The target is the chromosomal replication initiator DnaA from Sphingopyxis.

Target sequence: MTASPLDPRQLARDADAPLAVVRFLFAAAEDDPTLVRLIRGGALDQETVKLRRAIILVSKLHAYASLPQIGRALNRDHSSIQRSLNEAIQMLVEDASFRALCRQIVQTCARFRSAA

Starting antibody Fv, numbered sequentially along each chain: VH: QVQLQESGPGLVKPSETLSLTCTVSGGPMRKRLDLWGWIRQPPGKGLEWIGSISGLLNTYYNPSLKSRVTISVDTSKNQFSLKMNSMTAADTAVYYCARLGYYEDESLGGARYYFFDYWGQGTLVTVSS VL: QSALTQPPSVSGAPGQRVAISCTGSSADIGAGYIVHWYQQLPRTAPKLLIYGASNRPSGVPDRFSGSQSGTSASLVITGLQPEDEADYFCQSSDPRSNINVFGTGTKVTVL

Predicted starting complex, target first:
């Protein structure tokens, strides 16, 4: 069931979340609606967790979003976002592929003239 | 319909490193949830999973082999590779590459149970002097 | 450990029913780990036969069926055909660690 929306603006409105954070989410998901659902859901596999951490980190560093704003974009409470942010900071130091993923997400959104 | 093809030497000397490459065609390798794996089968024996790698470069290894196995991916060439150090006669086997698909358990927020949905034809690797 | 045990062989005449067990433990199948099945014809690569305990991929005849309960899974072949003579393997994975385990394998002989 492909959904309906491959539209970041619709999700940002529906979730009451910053469009910039939702655009990072869609960039991390490569516009795949299944992956958007898994990232916003409860999936605990290492791939989905790595993507969530990247979205949280770039949203703090590049969109200056609050923990509650990121939480609404990812369908998570702000304490879960804080824990994931701490883990993402550590992963940024330790994992070259995670650093590259974060850069790719930011670069993808710069191409779309991310305004917020 | 993804197709996979193993390539590499069929003969390896004891103590040397096996290096195999799997070339993927007929479909994209670029999906971040896709996993790519290596399995081996000694002649007349069962299947043994060696390891897997995701498009996000997370690696998963059989604990019994982990110390001597490295799996890598090159998405620009649509390839992934196996290196296995310190080969012995016990490592003589047919080596398969495979794509992993998954079955999703909706009750647990999308818990995924991986299976091997496309297999290469296999390549025999003999370890002999 | 988490090895999955299968009978080494089963046999049947054409048209008969055979069943292959895949026995695990309370730490794998008994904990809800889902079992998949593969058919390996002589001198060929394995082929996915059943996934998600009971689902058949396109092209697999409905005479193949799978189920699981408790600490074991079962593959049933009804209407046994000569071309069903092959090795059959079960497999499970740990959904957290993504470690994969194959069964010991069963040779099906058609008499």
């Amino acid at each position: 069931m492909t959904a309906s929306p491959l539209d970041p603006r619709q999700l940002a409105r529906d979730a009451d979340a910053p469009l910039a954070v939702v655009r990072f989410l869609f960039a991390a998901a490569e516009d795949d609606p299944t992956l958007v659902r898994l990232i916003r859901g409860g999936a605990l596999d290492q791939e989905t967790v790595k993507l969530r951490r990247a979205i949280i980190l770039v949203s703090k560093l590049h969109a200056y979003a609050s923990l509650p704003q990121i939480g609404r974009a990812l369908n998570r409470d702000h304490s879960s976002i804080q824990r994931s942010l701490n883990e993402a900071i550590q992963m940024l130091v330790e994992d070259a592929s995670f650093r590259a993923l974060c850069r790719q997400i930011v670069q993808t959104c710069a191409r779309f003239r991310s305004a917020a | 319909q993804v197709q996979l093809q193993e390539s590499g030497p069929g003969l390896v000397k004891p103590s040397e490193t096996l290096s195999l490459t799997c070339t993927v065609s007929g479909g994209p390798m670029r999906k971040r949830l896709d996993l790519w794996g290596w399995i081996r089968q000694p002649p007349g024996k069962g299947l043994e999973w060696i390891g897997s790698i995701s498009g996000l470069l997370n690696t998963y290894y059989n604990p019994s082999l982990k110390s001597r196995v490295t799996i890598s991916v090159d998405t620009s060439k649509n390839q992934f590779s196996l290196k296995m150090n310190s080969m012995t006669a016990a490592d003589t086997a047919v080596y398969y590459c495979a794509r992993l698909g998954y079955y999703e358990d909706e009750s647990l927020g999308g818990a995924r149970y991986y299976f091997f949905d496309y297999w290469g034809q296999g390549t025999l690797v003999t370890v002999s002097s | 450990q988490s090895a999955l045990t299968q009978p080494p062989s089963v046999s049947g005449a054409p048209g008969q029913r055979v069943a292959i067990s895949c026995t695990g433990s309370s730490a794998d199948i008994g904990a809800g780990y889902i079992v998949h099945w593969y058919q390996q014809l002589p001198r060929t690569a394995p082929k996915l036969l059943i996934y998600g305990a009971s689902n058949r991929p396109s092209g697999v005849p409905d005479r193949f069926s799978g189920s699981q309960s408790g600490t074991s899974a079962s593959l049933v072949i009804t209407g046994l055909q000569p071309e069903d003579e092959a090795d059959y393997f079960c497999q499970s994975s740990d959904p957290r660690s993504n470690i994969n385990v194959f069964g010991t394998g069963t040779k099906v002989t058609v008499l």

Every structure and outcome here is a model's prediction, not an experimental measurement.

If we make heavy L56D+Y60H, do we lose predicted affinity? In CDR-H2, Leu56 rests against target Glu47 and Leu51, and its backbone hydrogen-bonds to target Lys50. Heavy Tyr60 lies against target Gln46 and hydrogen-bonds to Glu47.

Prediction: Yes, affinity falls sharply. No reliable complex emerges, so there are no new contacts to inspect. Aspartate probably removes hydrophobic packing and repels target Glu47, though the histidine may share the blame.

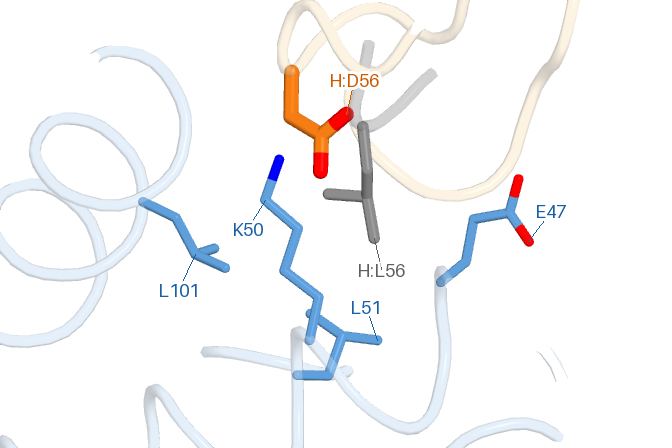
Heavy L56D with target Glu47, Lys50, Leu51 and Leu101, showing the old side chain in gray, the new in orange and target residues in blue. Dashes in these pictures mark polar contacts in a single prediction; some don't hold up in repeat predictions, and the text doesn't count them.

True or false: with heavy N58E+G109Y, the antibody is no longer expected to bind as well as the starting design? Asn58 in CDR-H2 hydrogen-bonds to target Glu47 and Lys50, while Gly109 in CDR-H3 grazes target Gly42.

Prediction: True, it binds far less well. Its placement becomes uncertain. Glutamate plausibly puts a repelling charge where an amide could donate a hydrogen bond to target Glu47, and tyrosine may be too bulky for the glycine's place.

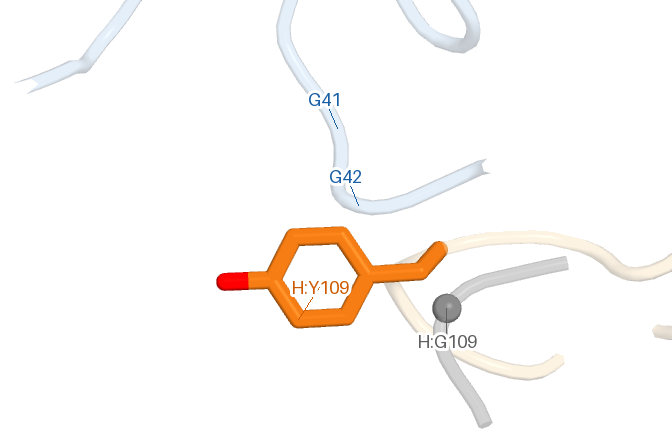
Heavy G109Y with target Gly41 and Gly42.

Heavy L56K+N58S: keep or toss, going by modelled binding? This trial changes both the leucine lying against target Glu47 and Leu51 and the asparagine bridging target Glu47 and Lys50.

Prediction: Toss; binding worsens greatly. The model finds no convincing way to seat the antibody. Both charges have now fared badly at heavy position 56, suggesting a need for a nonpolar side chain, although neither is tested alone. Serine may also be too short to make the asparagine's bonds.

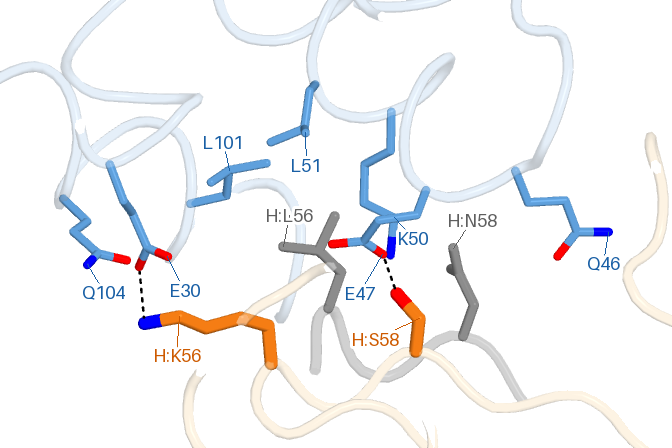
Heavy L56K+N58S with nearby target residues, including Glu47, Lys50 and Leu51.

Does heavy L35V+Y60D weaken computed binding? Heavy Leu35 in CDR-H1 only brushes target Glu47, the hydrogen-bond partner of heavy Tyr60.

Prediction: Yes, it does, severely. Without a trustworthy structure we can only infer the cause. Aspartate gives up the ring that meets target Gln46 and brings negative charge near Glu47. The valine's share is unknown.

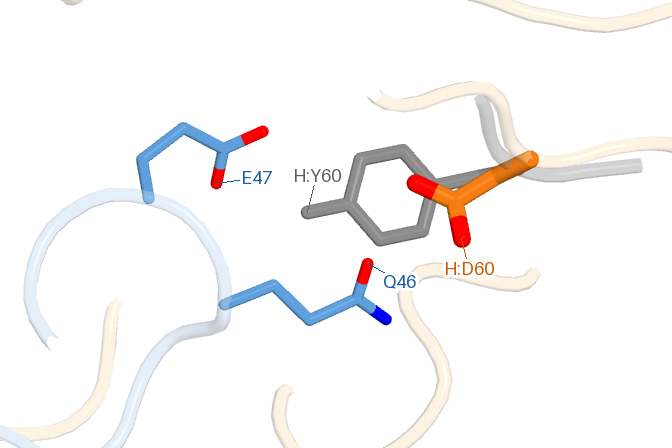
Heavy Y60D with target Gln46 and Glu47.

Does the heavy L33F+Y60E variant gain or lose predicted affinity compared with the starting design? Leu33 in CDR-H1 nestles against target Leu35 and Glu47, and heavy Tyr60 meets target Gln46 and Glu47.

Prediction: It loses a great deal of affinity. Again the bound arrangement is unresolved. A longer acid at heavy position 60 probably faces the same repulsion as the shorter one, and phenylalanine may crowd its neighbours.

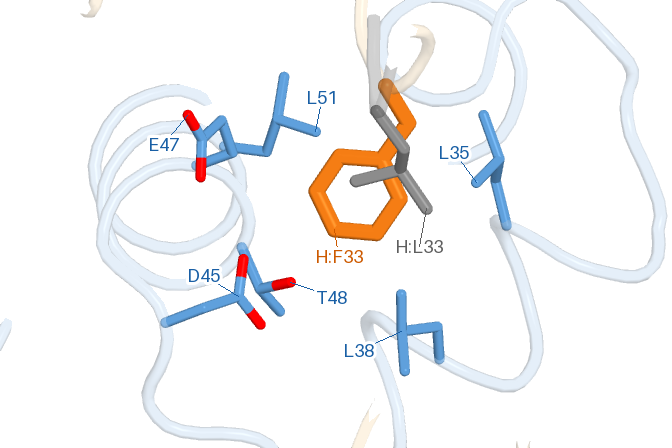
Heavy L33F with surrounding target residues, including Leu35, Leu38 and Glu47.

If we make heavy R30S+E104P, do we lose modelled affinity? Arg30 in CDR-H1 has marginal contact with target Glu30, as does Glu104 in CDR-H3 with target Leu38.

Prediction: No, we gain it, and this variant becomes the current lead. Heavy Ser30 still only skims target Glu30, and heavy Pro104 makes no consistent contact, so the contacts do not explain the gain. Proline might stiffen the loop, but either replacement could be responsible.

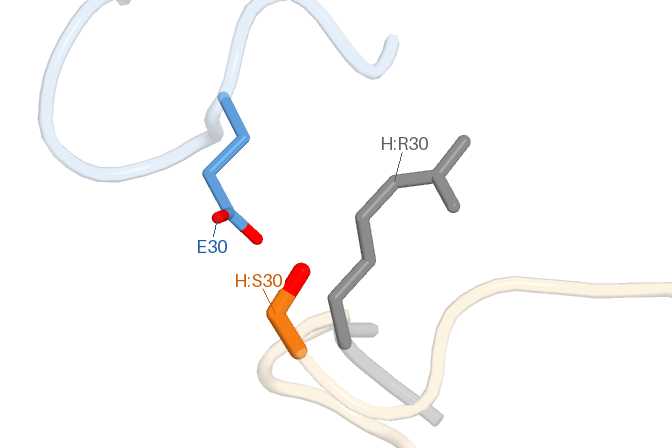
Heavy R30S with target Glu30.

True or false: with heavy N58T+Y60F, predicted binding falls short of the current lead's? Both original residues hydrogen-bond to target Glu47, with the asparagine also reaching Lys50 and the tyrosine leaning on Gln46.

Prediction: True, it binds less well. Heavy Thr58 keeps a bond to target Glu47 but not to Lys50. Heavy Phe60 contacts target Gln46 and Glu47 but lacks the hydroxyl for a hydrogen bond. Elsewhere, heavy Gly109 gains backbone bonds to target Gly42 and Ala43, while heavy Arg32 loses its salt bridge to target Glu30. The lost polar contacts may outweigh the gains.

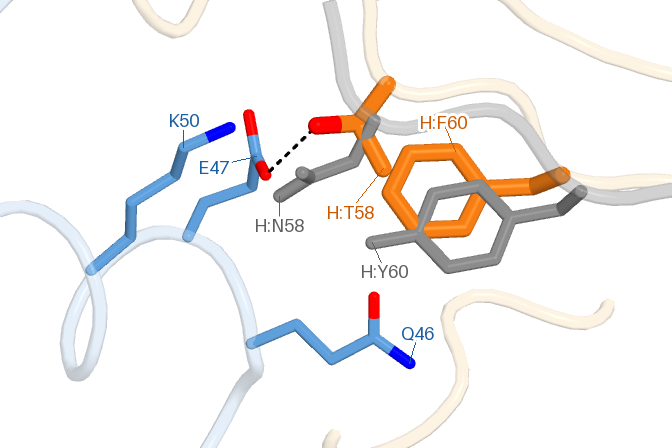
Heavy N58T+Y60F with target Gln46, Glu47 and Lys50.

Heavy Y102I + light P95N: keep or toss, for expected binding? Neither Tyr102 in CDR-H3 nor Pro95 in CDR-L3 has a stable contact with the target.

Prediction: Keep; binding improves, and both replacements join the current lead. Heavy Ile102 just reaches target Leu38, and light Asn95 just reaches target Asp45. Heavy Asn58 takes over from Ser54 in packing against target Glu47, but loses its bond to Lys50. These small shifts offer no clear explanation.

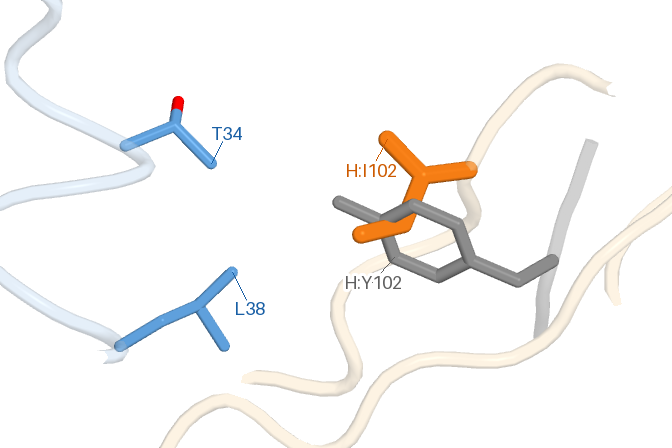
Heavy Y102I with target Thr34 and Leu38.

Does heavy R112M+Y114F weaken predicted binding? In CDR-H3, Arg112 lies along target Leu38, Asp45 and Glu47, forming a salt bridge with Asp45 and a hydrogen bond to Thr48. Heavy Tyr114 lightly touches target Asp45 and Glu47.

Prediction: No, binding looks about the same, and the current lead stays. Heavy Met112 retains packing against target Leu38 and Asp45, heavy Phe114 grazes target Glu47, and heavy Asn58 regains its bond to target Lys50. The salt bridge seems dispensable here, perhaps because a long, flexible side chain still fills the space.

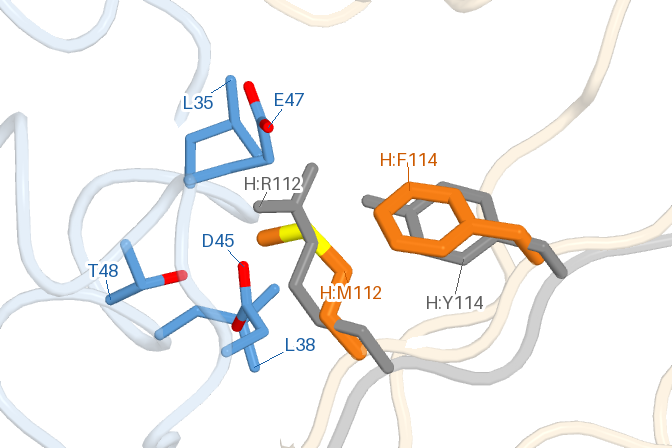
Heavy R112M+Y114F with target Leu35, Leu38, Asp45, Glu47 and Thr48.

Does heavy Y60L + light R96Y gain or lose computed affinity against the current lead? Heavy Tyr60 still engages target Gln46 and Glu47, while Arg96 in CDR-L3 sits at the fringe of target Leu44 and Asp45.

Prediction: It loses affinity by a wide margin. Light Tyr96 settles against target Leu44, but heavy Leu60 hardly reaches target Gln46 and cannot hydrogen-bond to Glu47 through its side chain. Every trial removing heavy Tyr60 has fared worse, which suggests that both ring and hydroxyl matter, though each carries a second replacement.

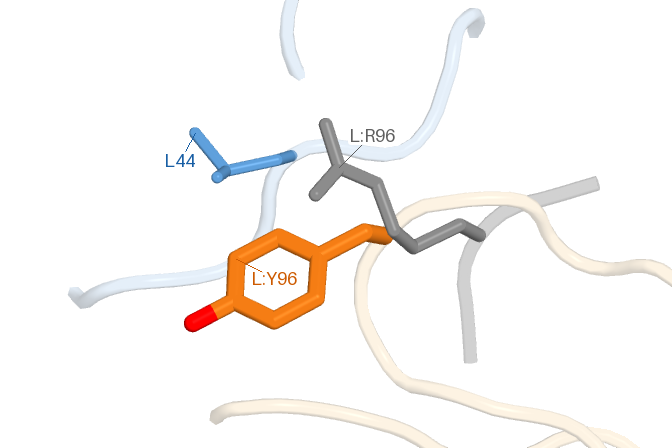
Light R96Y with target Leu44.

If we make heavy R32D+L56F, do we lose expected affinity? Arg32 in CDR-H1 forms a salt bridge with target Glu30 and hydrogen-bonds to target Gln104 and the backbones of Ala27 and Ala28. Heavy Leu56 sits among target Glu47, Lys50, Leu51 and Leu101.

Prediction: Yes, affinity drops steeply. No dependable binding geometry remains. Reversing the charge probably dismantles the arginine's network and repels target Glu30. Phenylalanine, although nonpolar, may not fit the leucine's space.

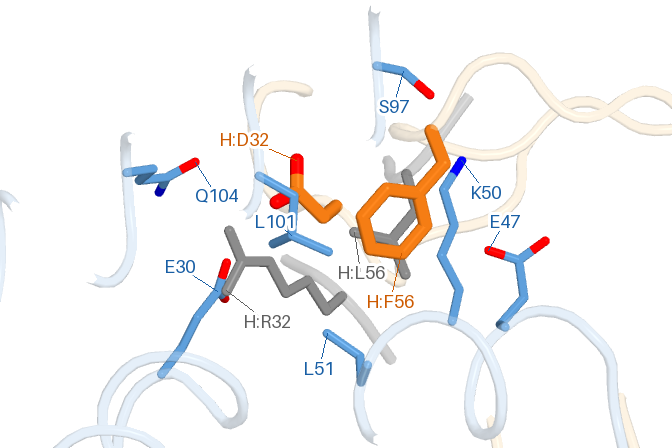
Heavy R32D+L56F with target residues including Glu30, Leu51, Leu101 and Gln104.

True or false: with heavy E106K+R112I, modelled binding is poorer than the current lead's? These CDR-H3 residues both form salt bridges, Glu106 with target Arg37 and Arg112 with target Asp45.

Prediction: True, it binds much less well. Heavy Lys106 has no lasting contact, while heavy Ile112 rests on target Leu38, Ala43 and Asp45. Both bridges are gone. Since the variant with methionine at heavy position 112 holds up, suspicion falls on the positive charge near target Arg37, but branched isoleucine could also contribute.

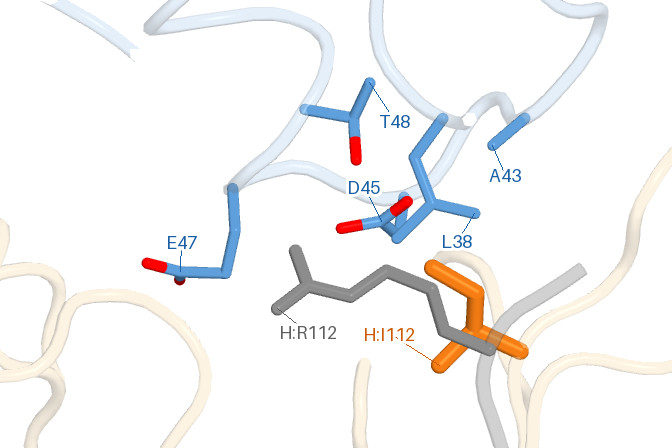
Heavy R112I with target Leu38, Ala43, Asp45, Glu47 and Thr48.

Heavy G110L: keep or toss, as far as predicted binding goes? Gly110 in CDR-H3 makes only glancing contact with target Arg37, Leu38 and Ala43.

Prediction: Toss; binding worsens. The leucine merely brushes target Gly42 and Ala43. Packing elsewhere increases, against target Glu47 and Leu38, so the contacts do not account for the decline. The loop may need backbone angles that glycine adopts more easily.

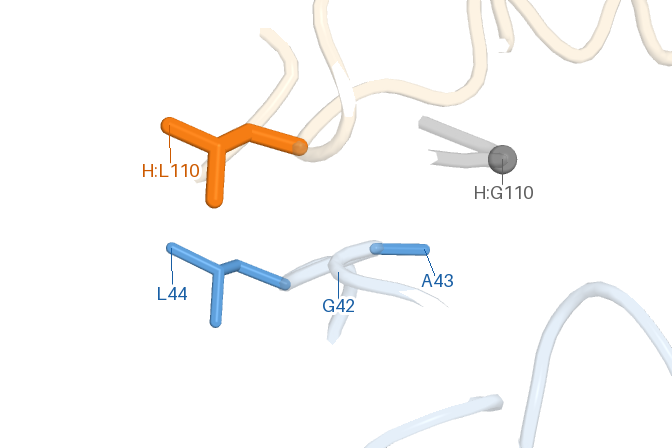
Heavy G110L with target Gly42, Ala43 and Leu44, the old binder superimposed on the new pose.

Does heavy L33R weaken modelled binding? In the current lead, this CDR-H1 leucine lies against target Thr34 and Leu35.

Prediction: No, it strengthens it greatly, and the replacement is kept. Heavy Arg33 preserves both contacts and adds packing and a salt bridge with target Asp32. Heavy Tyr60 also gains packing against target Glu47, and heavy Gly110 a backbone bond to target Ala43. This lone replacement earns the credit, probably because arginine's hydrocarbon stem stands in for leucine while its charged tip reaches the acid.

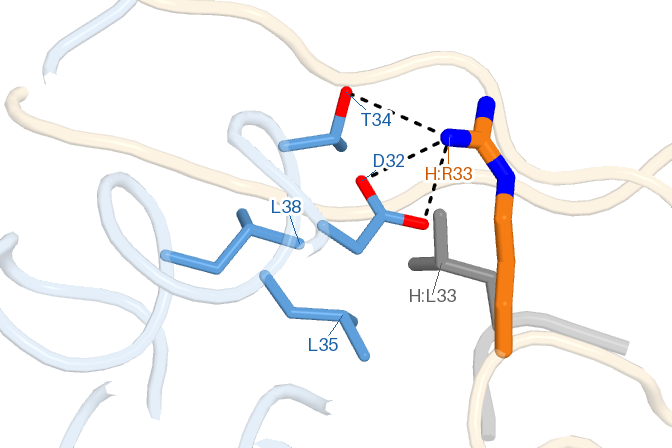
Heavy L33R with target Asp32, Thr34, Leu35 and Leu38.

The best design overall carries heavy R30S+L33R+Y102I+E104P and light P95N. It is predicted to bind far better than the starting design, with a confidently modelled interface.

Final sequence: VH: QVQLQESGPGLVKPSETLSLTCTVSGGPMSKRRDLWGWIRQPPGKGLEWIGSISGLLNTYYNPSLKSRVTISVDTSKNQFSLKMNSMTAADTAVYYCARLGIYPDESLGGARYYFFDYWGQGTLVTVSS VL: QSALTQPPSVSGAPGQRVAISCTGSSADIGAGYIVHWYQQLPRTAPKLLIYGASNRPSGVPDRFSGSQSGTSASLVITGLQPEDEADYFCQSSDNRSNINVFGTGTKVTVL

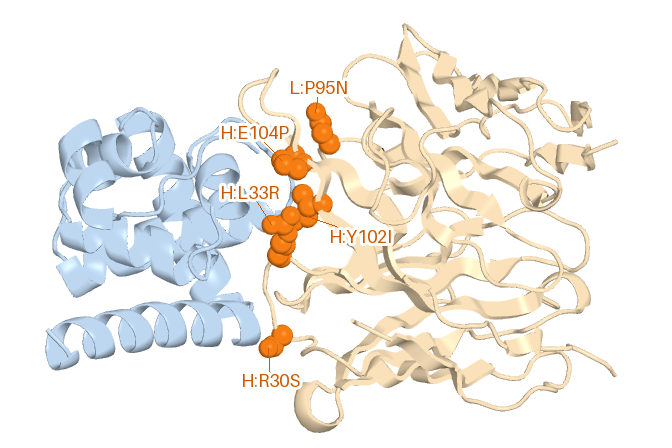
The whole final complex, with the target in pale blue, the binder in pale orange and side chains that differ from the start as orange spheres.

So what does this target want from a binder? The predictions favor arginines at heavy positions 32 and 33, facing target Glu30 and Asp32, with the cleanest evidence at 33. In CDR-H2, they favor a medium-sized nonpolar residue, Leu56, against target Leu51 and Leu101, and neutral hydrogen-bond donors, heavy Ser54, Asn58 and Tyr60, around target Glu47.

In CDR-H3, they favor an acid at 106 opposite target Arg37, and glycines at 109 and 110, whose backbones pair with target Gly42 and Ala43. Heavy Pro104 ends up against target Thr34 and Leu38, and heavy position 112 appears to accept a long side chain, charged or not, across target Leu38 and Asp45.

The predictions argue against acids near target Glu30 or Glu47, positive charge near target Arg37, charge or extra bulk at heavy position 56, and giving up heavy Tyr60 or Gly110. Apart from the one about Gly110, these cautions are inferred from paired replacements.